# Mutating a minibinder against ribonuclease VapC

The target is the bacterial ribonuclease VapC.

Target sequence: MRSAGAILGKRPDVDYLLDTNFLIGLWRQPQAGPEARFLEANGDCVLALPWIAKGEFLAGAVIAGHSAARVQQFLATYPLTLPTDATLAIYARLYAALHKSRSAVGINDLWIAASAIEHRLPLLTRNVRELSRVAELKVVDYAAN

Starting binder sequence: MINKEDYTYEEAVFLYLSNLLRAVRALEEGDDDELEASAERAAEVAEAFGLESEMMKEFASKR

A model of the two together, with the target as the first chain:
């Protein structure tokens, strides 16, 4: 059986995309951190996970020695976006623009931004300074309240 | 195991990203051996080419 939470492309009820730091923060402080507070305040919102954020978190968790079963249970909450030709085209455009400007945006963050732009969804992130430099990207600082 | 001289930066980025995707699929399939191997390959490439954020490095370093 394939994951019932995997959503490809057109999911009209998704409200935000997550980044990897959201996952790390929630993993570390599941009840008291800004990520947990955002979830408590926004219980009706549907949050989705770009494939690269899931992959980055997963790889780090495996290297750190966390249980695959626990990690899978944690990640199963979030519908997943997968890369498409549109994701790739947007990434390439952003990469060219930010390379010229010498932006500090990391590779994973750029792929996450490309997913958010593709789906026209705001990205929940604390990395507002760097990511606000990405044209077309809407950012929401989940820790601003 | 990764020889930096064999890869351009762009090739390394794609190798890194492909292993992240393989890890995601391995988790879904319950293939613990591939999950571990793909995560290790991704980490090796990321370290060799400086592809990880400081927050991710800290997260991954805790055992």
């Amino acid at each position: 059986m394939r994951s019932a939470g995997a959503i490809l492309g057109k999911r009209p009820d998704v409200d935000y995309l997550l980044d990897t730091n959201f996952l790390i923060g929630l993993w570390r402080q599941p009840q008291a951190g800004p990520e947990a507070r955002f979830l408590e305040a926004n219980g009706d919102c549907v949050l989705a996970l770009p494939w690269i954020a899931k992959g980055e978190f997963l790889a780090g968790a495996v290297i750190a020695g966390h249980s695959a079963a626990r990690v899978q249970q944690f990640l199963a909450t979030y519908p997943l976006t997968l890369p498409t030709d549109a994701t790739l085209a947007i990434y390439a455009r952003l990469y060219a623009a930010l390379h010229k400007s010498r932006s500090a945006v990391g590779i994973n963050d750029l792929w996450i931004a490309a997913s958010a732009i593709e789906h026209r969804l705001p990205l929940l992130t604390r990395n507002v300074r760097e990511l606000s430099r990405v044209a077309e990207l809407k950012v929401v600082d989940y820790a601003a309240n | 195991m990764i020889n930096k001289e064999d890869y351009t930066y762009e090739e390394a980025v794609f190798l890194y990203l492909s292993n992240l995707l393989r890890a995601v699929r391995a988790l879904e399939e319950g293939d613990d051996d591939e999950l571990e191997a793909s995560a290790e390959r991704a980490a090796e490439v990321a370290e060799a080419f400086g592809l990880e954020s400081e927050m991710m490095k800290e997260f991954a370093s805790k055992r």

All structures and outcomes here were computed, and no affinity was measured.

## 1. A39G and E40R

The first candidate changed two neighbors in the binder's second helix. A39 had rested against target A59 and V62, while E40 only grazed I63.

The pair was predicted to be advantageous and became the working design. G39 drew back from its partners, R40 packed against target I63, and binder L27 lost a backbone hydrogen bond to target Q72. Arginine's long aliphatic stem may have covered the isoleucine well, although neither mutation could be credited separately.

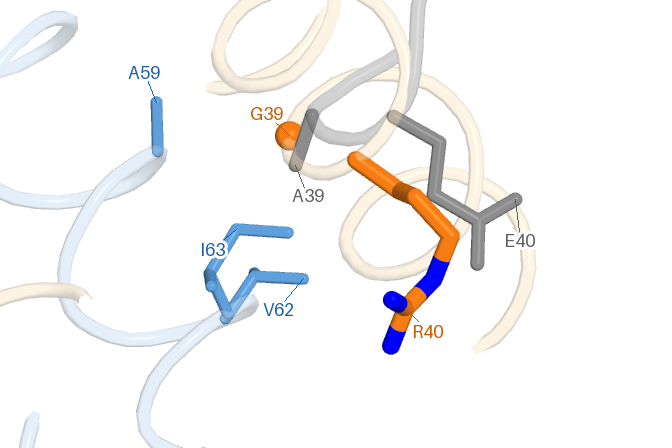
A39G and E40R beside target A59, V62 and I63, with old side chains gray, new ones orange and target residues blue. Only one of the repeated predictions is pictured each time, with dashes for its possible hydrogen bonds; a bond that most other predictions lack is treated as absent in the text.

## 2. L20K and S53Y

Binder L20, in the first helix, lay against target I52, G55 and E56. S53, in a loop, brushed target N21.

This combination was predicted to be severely damaging, and no reliable bound arrangement emerged. Burying a charge in place of leucine could have been costly, but the bulky tyrosine might also have interfered.

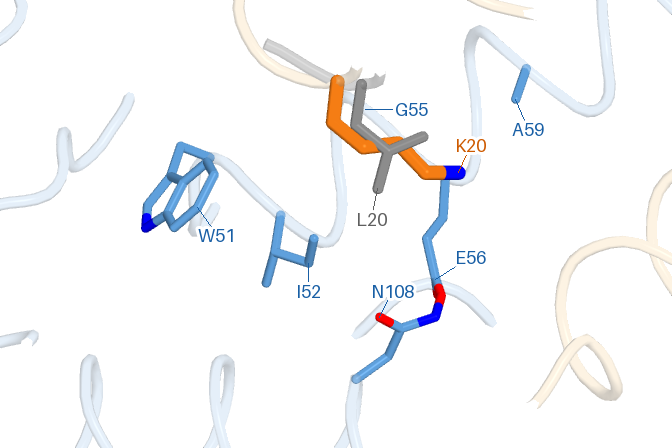
L20K among target W51, I52, G55, E56, A59 and N108.

## 3. F59I

In the binder's third helix, F59 reached target I24, W27, F57, G60, A61 and H66.

Isoleucine was predicted to be damaging, so phenylalanine stayed. I59 kept I24, F57 and G60 but lost W27, A61 and H66. Hydrophobicity alone apparently did not suffice: the shorter, branched side chain could not fill the space that the ring had occupied.

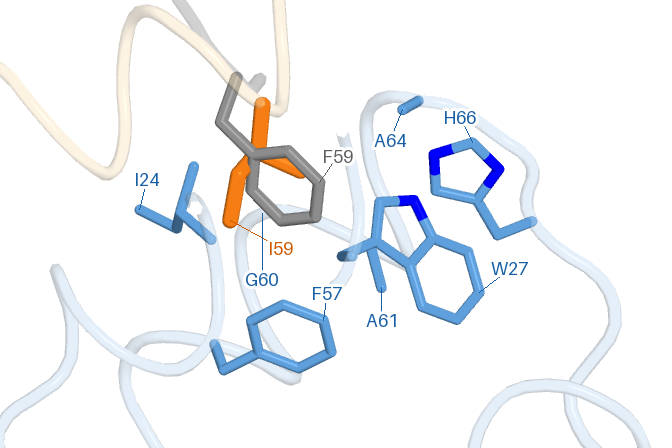
F59I with target I24, W27, F57, G60, A61 and H66.

## 4. E58D

Binder E58, also in the third helix, made a hydrogen bond involving the backbone with target R28.

The shorter acid was predicted to be tolerated, with essentially no change, and the working design kept E58. D58 formed a salt bridge with R28. One polar interaction had replaced another, probably at similar value.

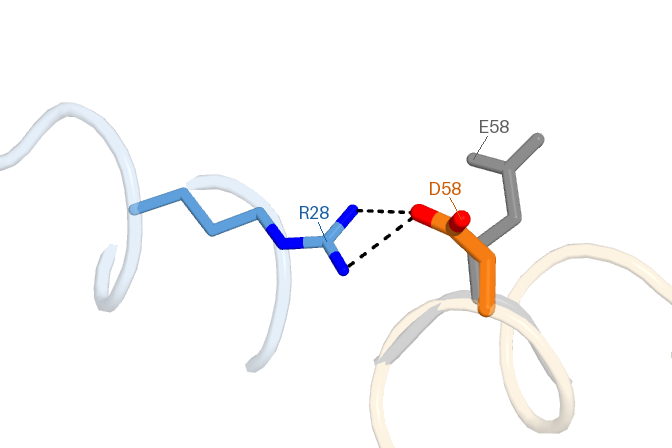
E58D next to target R28.

## 5. G39H, F59W and R63L

Binder G39 sat lightly against target A59 and V62, F59 filled the pocket lined by I24, W27 and F57, and the terminal R63 skimmed A64 and H66.

Together the mutations were predicted to be highly damaging, leaving the binder without a dependable placement. Histidine or tryptophan may have crowded the interface, but the cause could not be singled out.

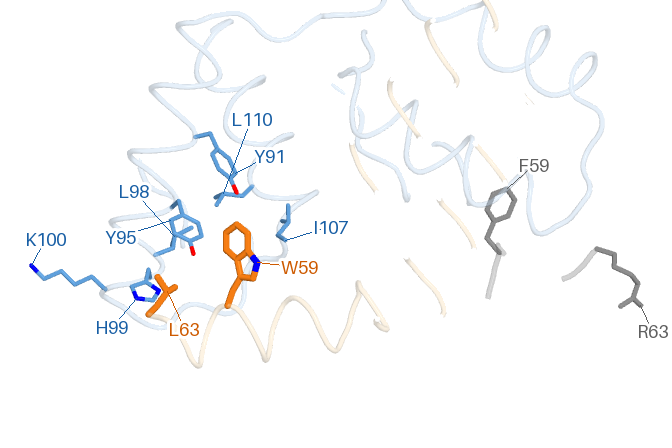
F59W and R63L, with the variant laid onto the earlier design's pose and target Y91, Y95, H99 and I107 among the residues drawn.

## 6. A42M

A42, in the binder's second helix, made only glancing contact with target A59.

Methionine was predicted to be strongly damaging and was dropped. It packed on target G55 and A59, but the binder shifted. Binder V13 left target I107, and Y16 lost its packing and hydrogen bond with N108, both residues now touching W51. The longer side chain probably acted as a wedge, gaining local contact at the expense of the first helix's position.

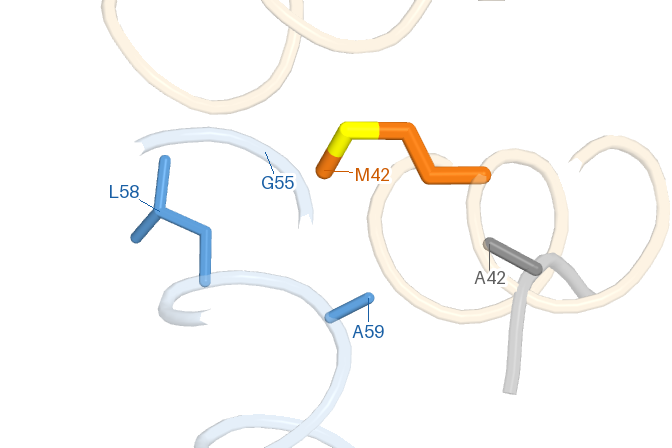
A42M facing target G55, L58 and A59.

## 7. A43Y

One residue along, binder A43 touched target I63.

The prediction for tyrosine was advantageous, and Y43 joined the working design. It retained I63 and extended to target A59. A broad ring likely covered this nonpolar patch better than a methyl group could, and here the extra bulk fitted without displacing the binder.

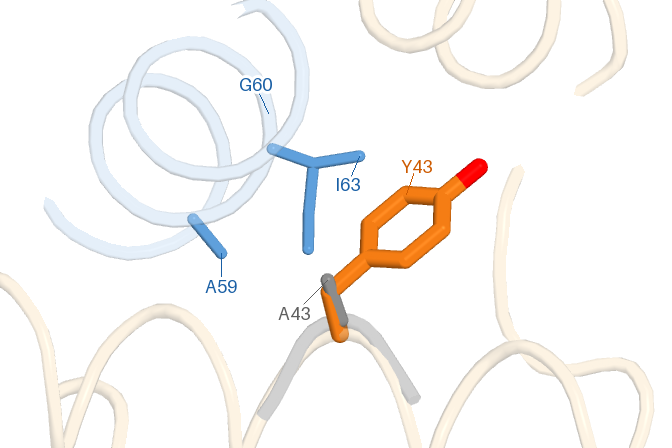
A43Y alongside target A59, G60 and I63.

## 8. V24D

V24, in the binder's first helix, packed against target K54.

This mutation was predicted to be damaging and was not kept. D24 stayed against K54 and formed a salt bridge with it, while binder L35 traded target L58 for A68. The ion pair may not have repaid the cost of stripping water from aspartate. Lysine's hydrocarbon stem can be a good partner for a nonpolar residue.

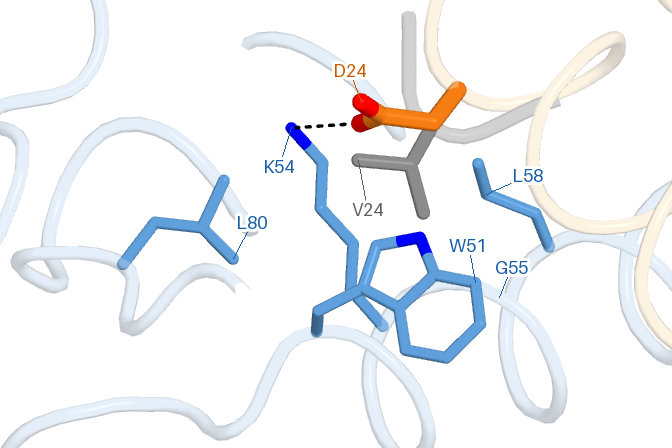
V24D near target W51, K54, G55, L58 and L80.

## 9. G39A and K62G

Binder G39 scarcely met target A59 and V62. K62, in the binder's tail, lay loosely by target R28, A64 and H66.

The candidate was set aside, as the pair was predicted to be very damaging. A39 packed on A59 and V62 again, whereas G62 retained only a faint touch on A64. Glycine may have loosened the tail, though these small contact changes did not explain so large a decline.

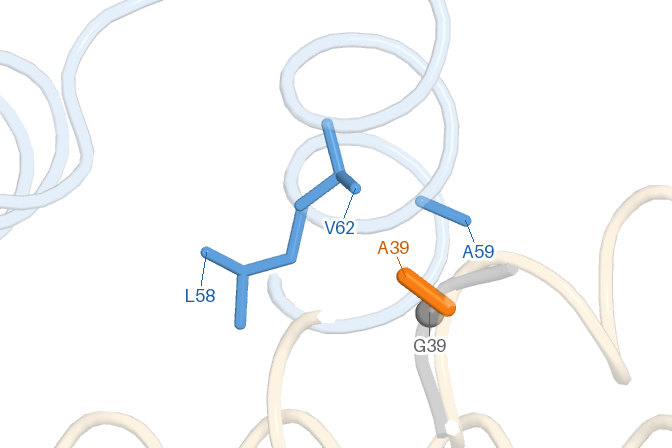
G39A opposite target L58, A59 and V62.

## 10. A60M and K62L

Binder A60, late in the third helix, rested on target I63, and K62 was only weakly engaged with R28, A64 and H66.

Making both more hydrophobic was predicted to be damaging, and the working design stood. M60 added target G60 to its contact with I63, and L62 packed on R28. The added packing gave no clear reason for the setback.

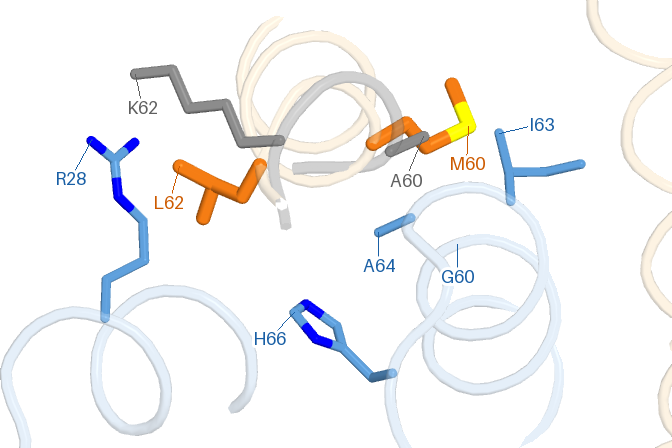
A60M and K62L with target R28, G60, I63, A64 and H66.

## 11. Y43R

Binder Y43 covered target A59 and I63.

Arginine in its place was predicted to be heavily damaging, so tyrosine remained. R43 touched the same residues, and binder E36 gained contact with target V62. With the partners unchanged, chemistry was the likelier cause: a flexible, charged side chain would suit this nonpolar patch less than a ring, particularly with binder R40 nearby.

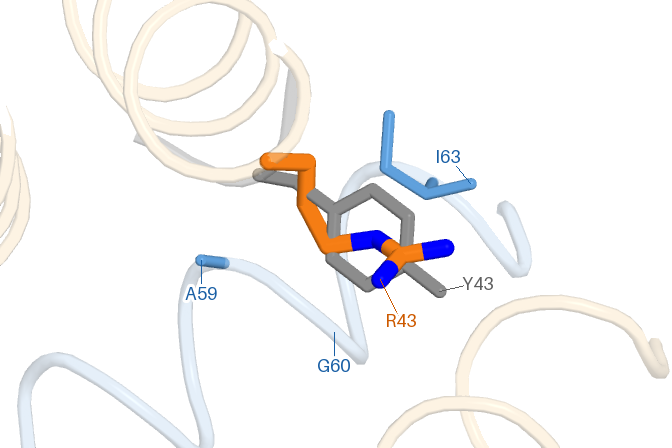
Y43R over target A59, G60 and I63.

## 12. G39A

This candidate changed only binder G39, which lay just within reach of target A59 and V62.

Alanine was predicted to be damaging on its own, and glycine was retained. A39 packed against both residues, but its methyl group may have hindered the helix's close approach. The decline was smaller than in candidate 9, suggesting that K62G had added to that loss.

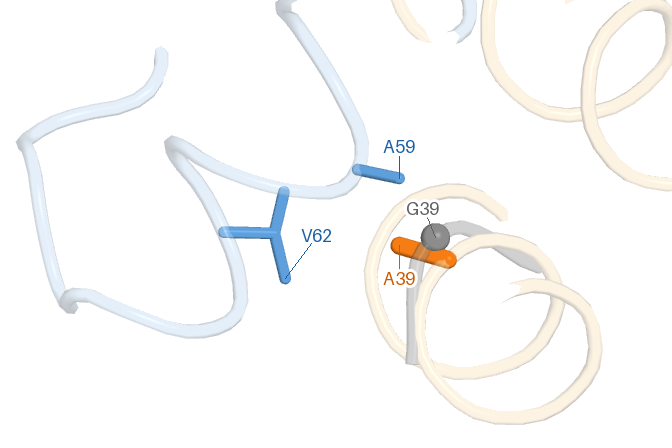
G39A against target A59 and V62.

## 13. L20F, A42L and A60F

Three binder side chains were enlarged. L20 had contacted target I52, G55 and E56, A42 had grazed A59, and A60 had leaned on I63.

The result was predicted to be severely damaging, with no credible binding geometry. Overcrowding was plausible, given the earlier methionine at position 42, but any of the three could have contributed.

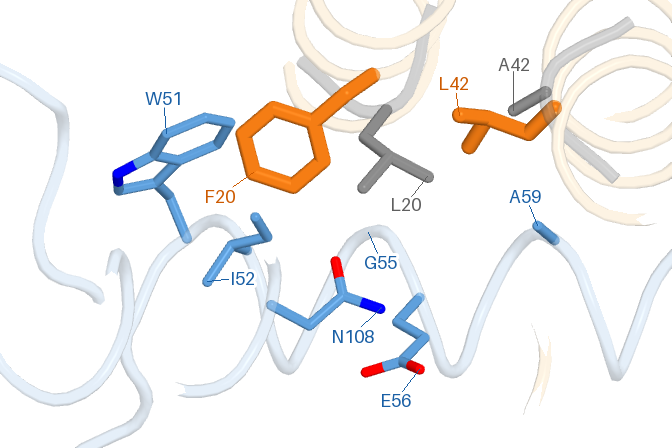
L20F and A42L, with the variant laid onto the earlier design's pose, near target I52, G55, E56 and A59.

## 14. L17A, L51F and M55E

L17, in the binder's first helix, packed on target W51, I52 and W111. Loop residue L51 brushed target I107 and N108, and M55 in the third helix touched N21 and I24.

All three were carried into the working design, since together they were predicted to be advantageous. A17 kept both tryptophans but released I52, and E55 kept only N21. F51 packed on I107 and made a backbone hydrogen bond with N108. Binder Y9 also gained packing on target Y95 and H99, with a hydrogen bond to H99. Shrinking one side chain while enlarging another may have let the first helix settle better, although their separate effects were unknown.

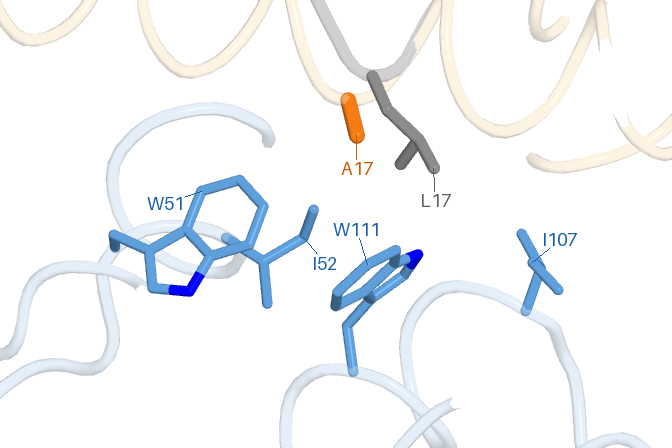
L17A amid target W51, I52, I107 and W111.

## 15. L20A and F59S

Binder L20 spanned target I52, G55 and E56, while F59 occupied the pocket running from I24 and W27 to H66.

Trimming both was predicted to be greatly damaging, and the candidate was discarded. A20 touched only G55. S59 kept I24 and G60 and hydrogen-bonded to the backbone of target F57 and A61, while binder Y9 lost Y95 and H99. The new polar bonds probably could not replace so much nonpolar burial.

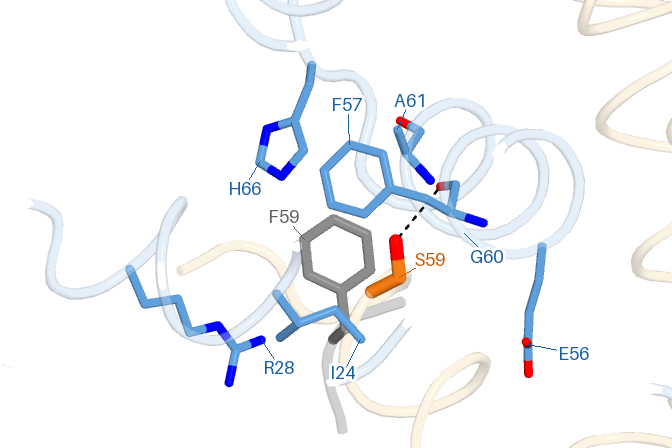
F59S surrounded by target I24, F57, G60, A61 and H66.

## 16. E55P and E58L

In the binder's third helix, E55 packed on target N21 and E58 barely reached R28.

These mutations were predicted to be damaging and were not adopted. P55 touched target T20, N21 and E56, L58 remained marginal, and binder M56 exchanged target I24 for A59. Proline may have distorted the helix, or removing an acid near R28 may have mattered.

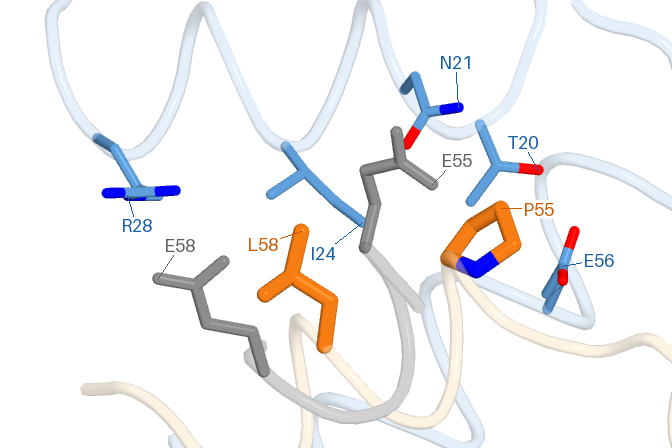
E55P and E58L by target T20, N21, I24, R28 and E56.

## What VapC asks of a binder

Candidate 14 was the best overall, with a confidently modelled interface and a large predicted advantage over the start. It carried L17A, A39G, E40R, A43Y, L51F and M55E.

Final binder sequence: MINKEDYTYEEAVFLYASNLLRAVRALEEGDDDELEASGRRAYEVAEAFGFESEEMKEFASKR

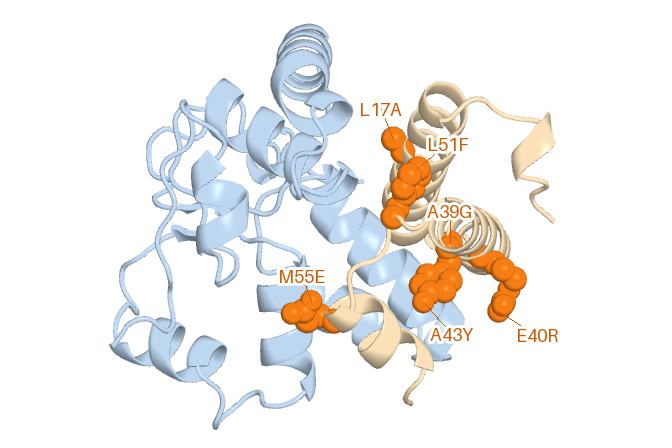
The final complex, with the target pale blue, the binder pale orange and side chains that differ from the start as orange spheres.

The predictions favored aromatic rings at two binder positions: F59 in the pocket formed by target I24, W27 and F57, and Y43 over target A59 and I63. They preferred nonpolar V24 against target K54. Every candidate that replaced L20, which lay on target I52, G55 and E56, fared badly, though each also carried other mutations.

Binder positions 39 and 42, facing target A59, did best as glycine and alanine. A17, F51 and E55 were supported only as a group, and R40 only alongside G39. In the final model, binder Y16 and F51 hydrogen-bonded with target N108, while Y9, E10 and F14 engaged the region of target Y91, Y95 and H99. Position 58 accepted either acid.

The predictions argued against bulk at binder positions 39 and 42, a smaller side chain at 59, aspartate at 24 and arginine at 43. Extra contacts and salt bridges often brought no gain, and the favored designs combined well-placed rings with small residues where the helices came close.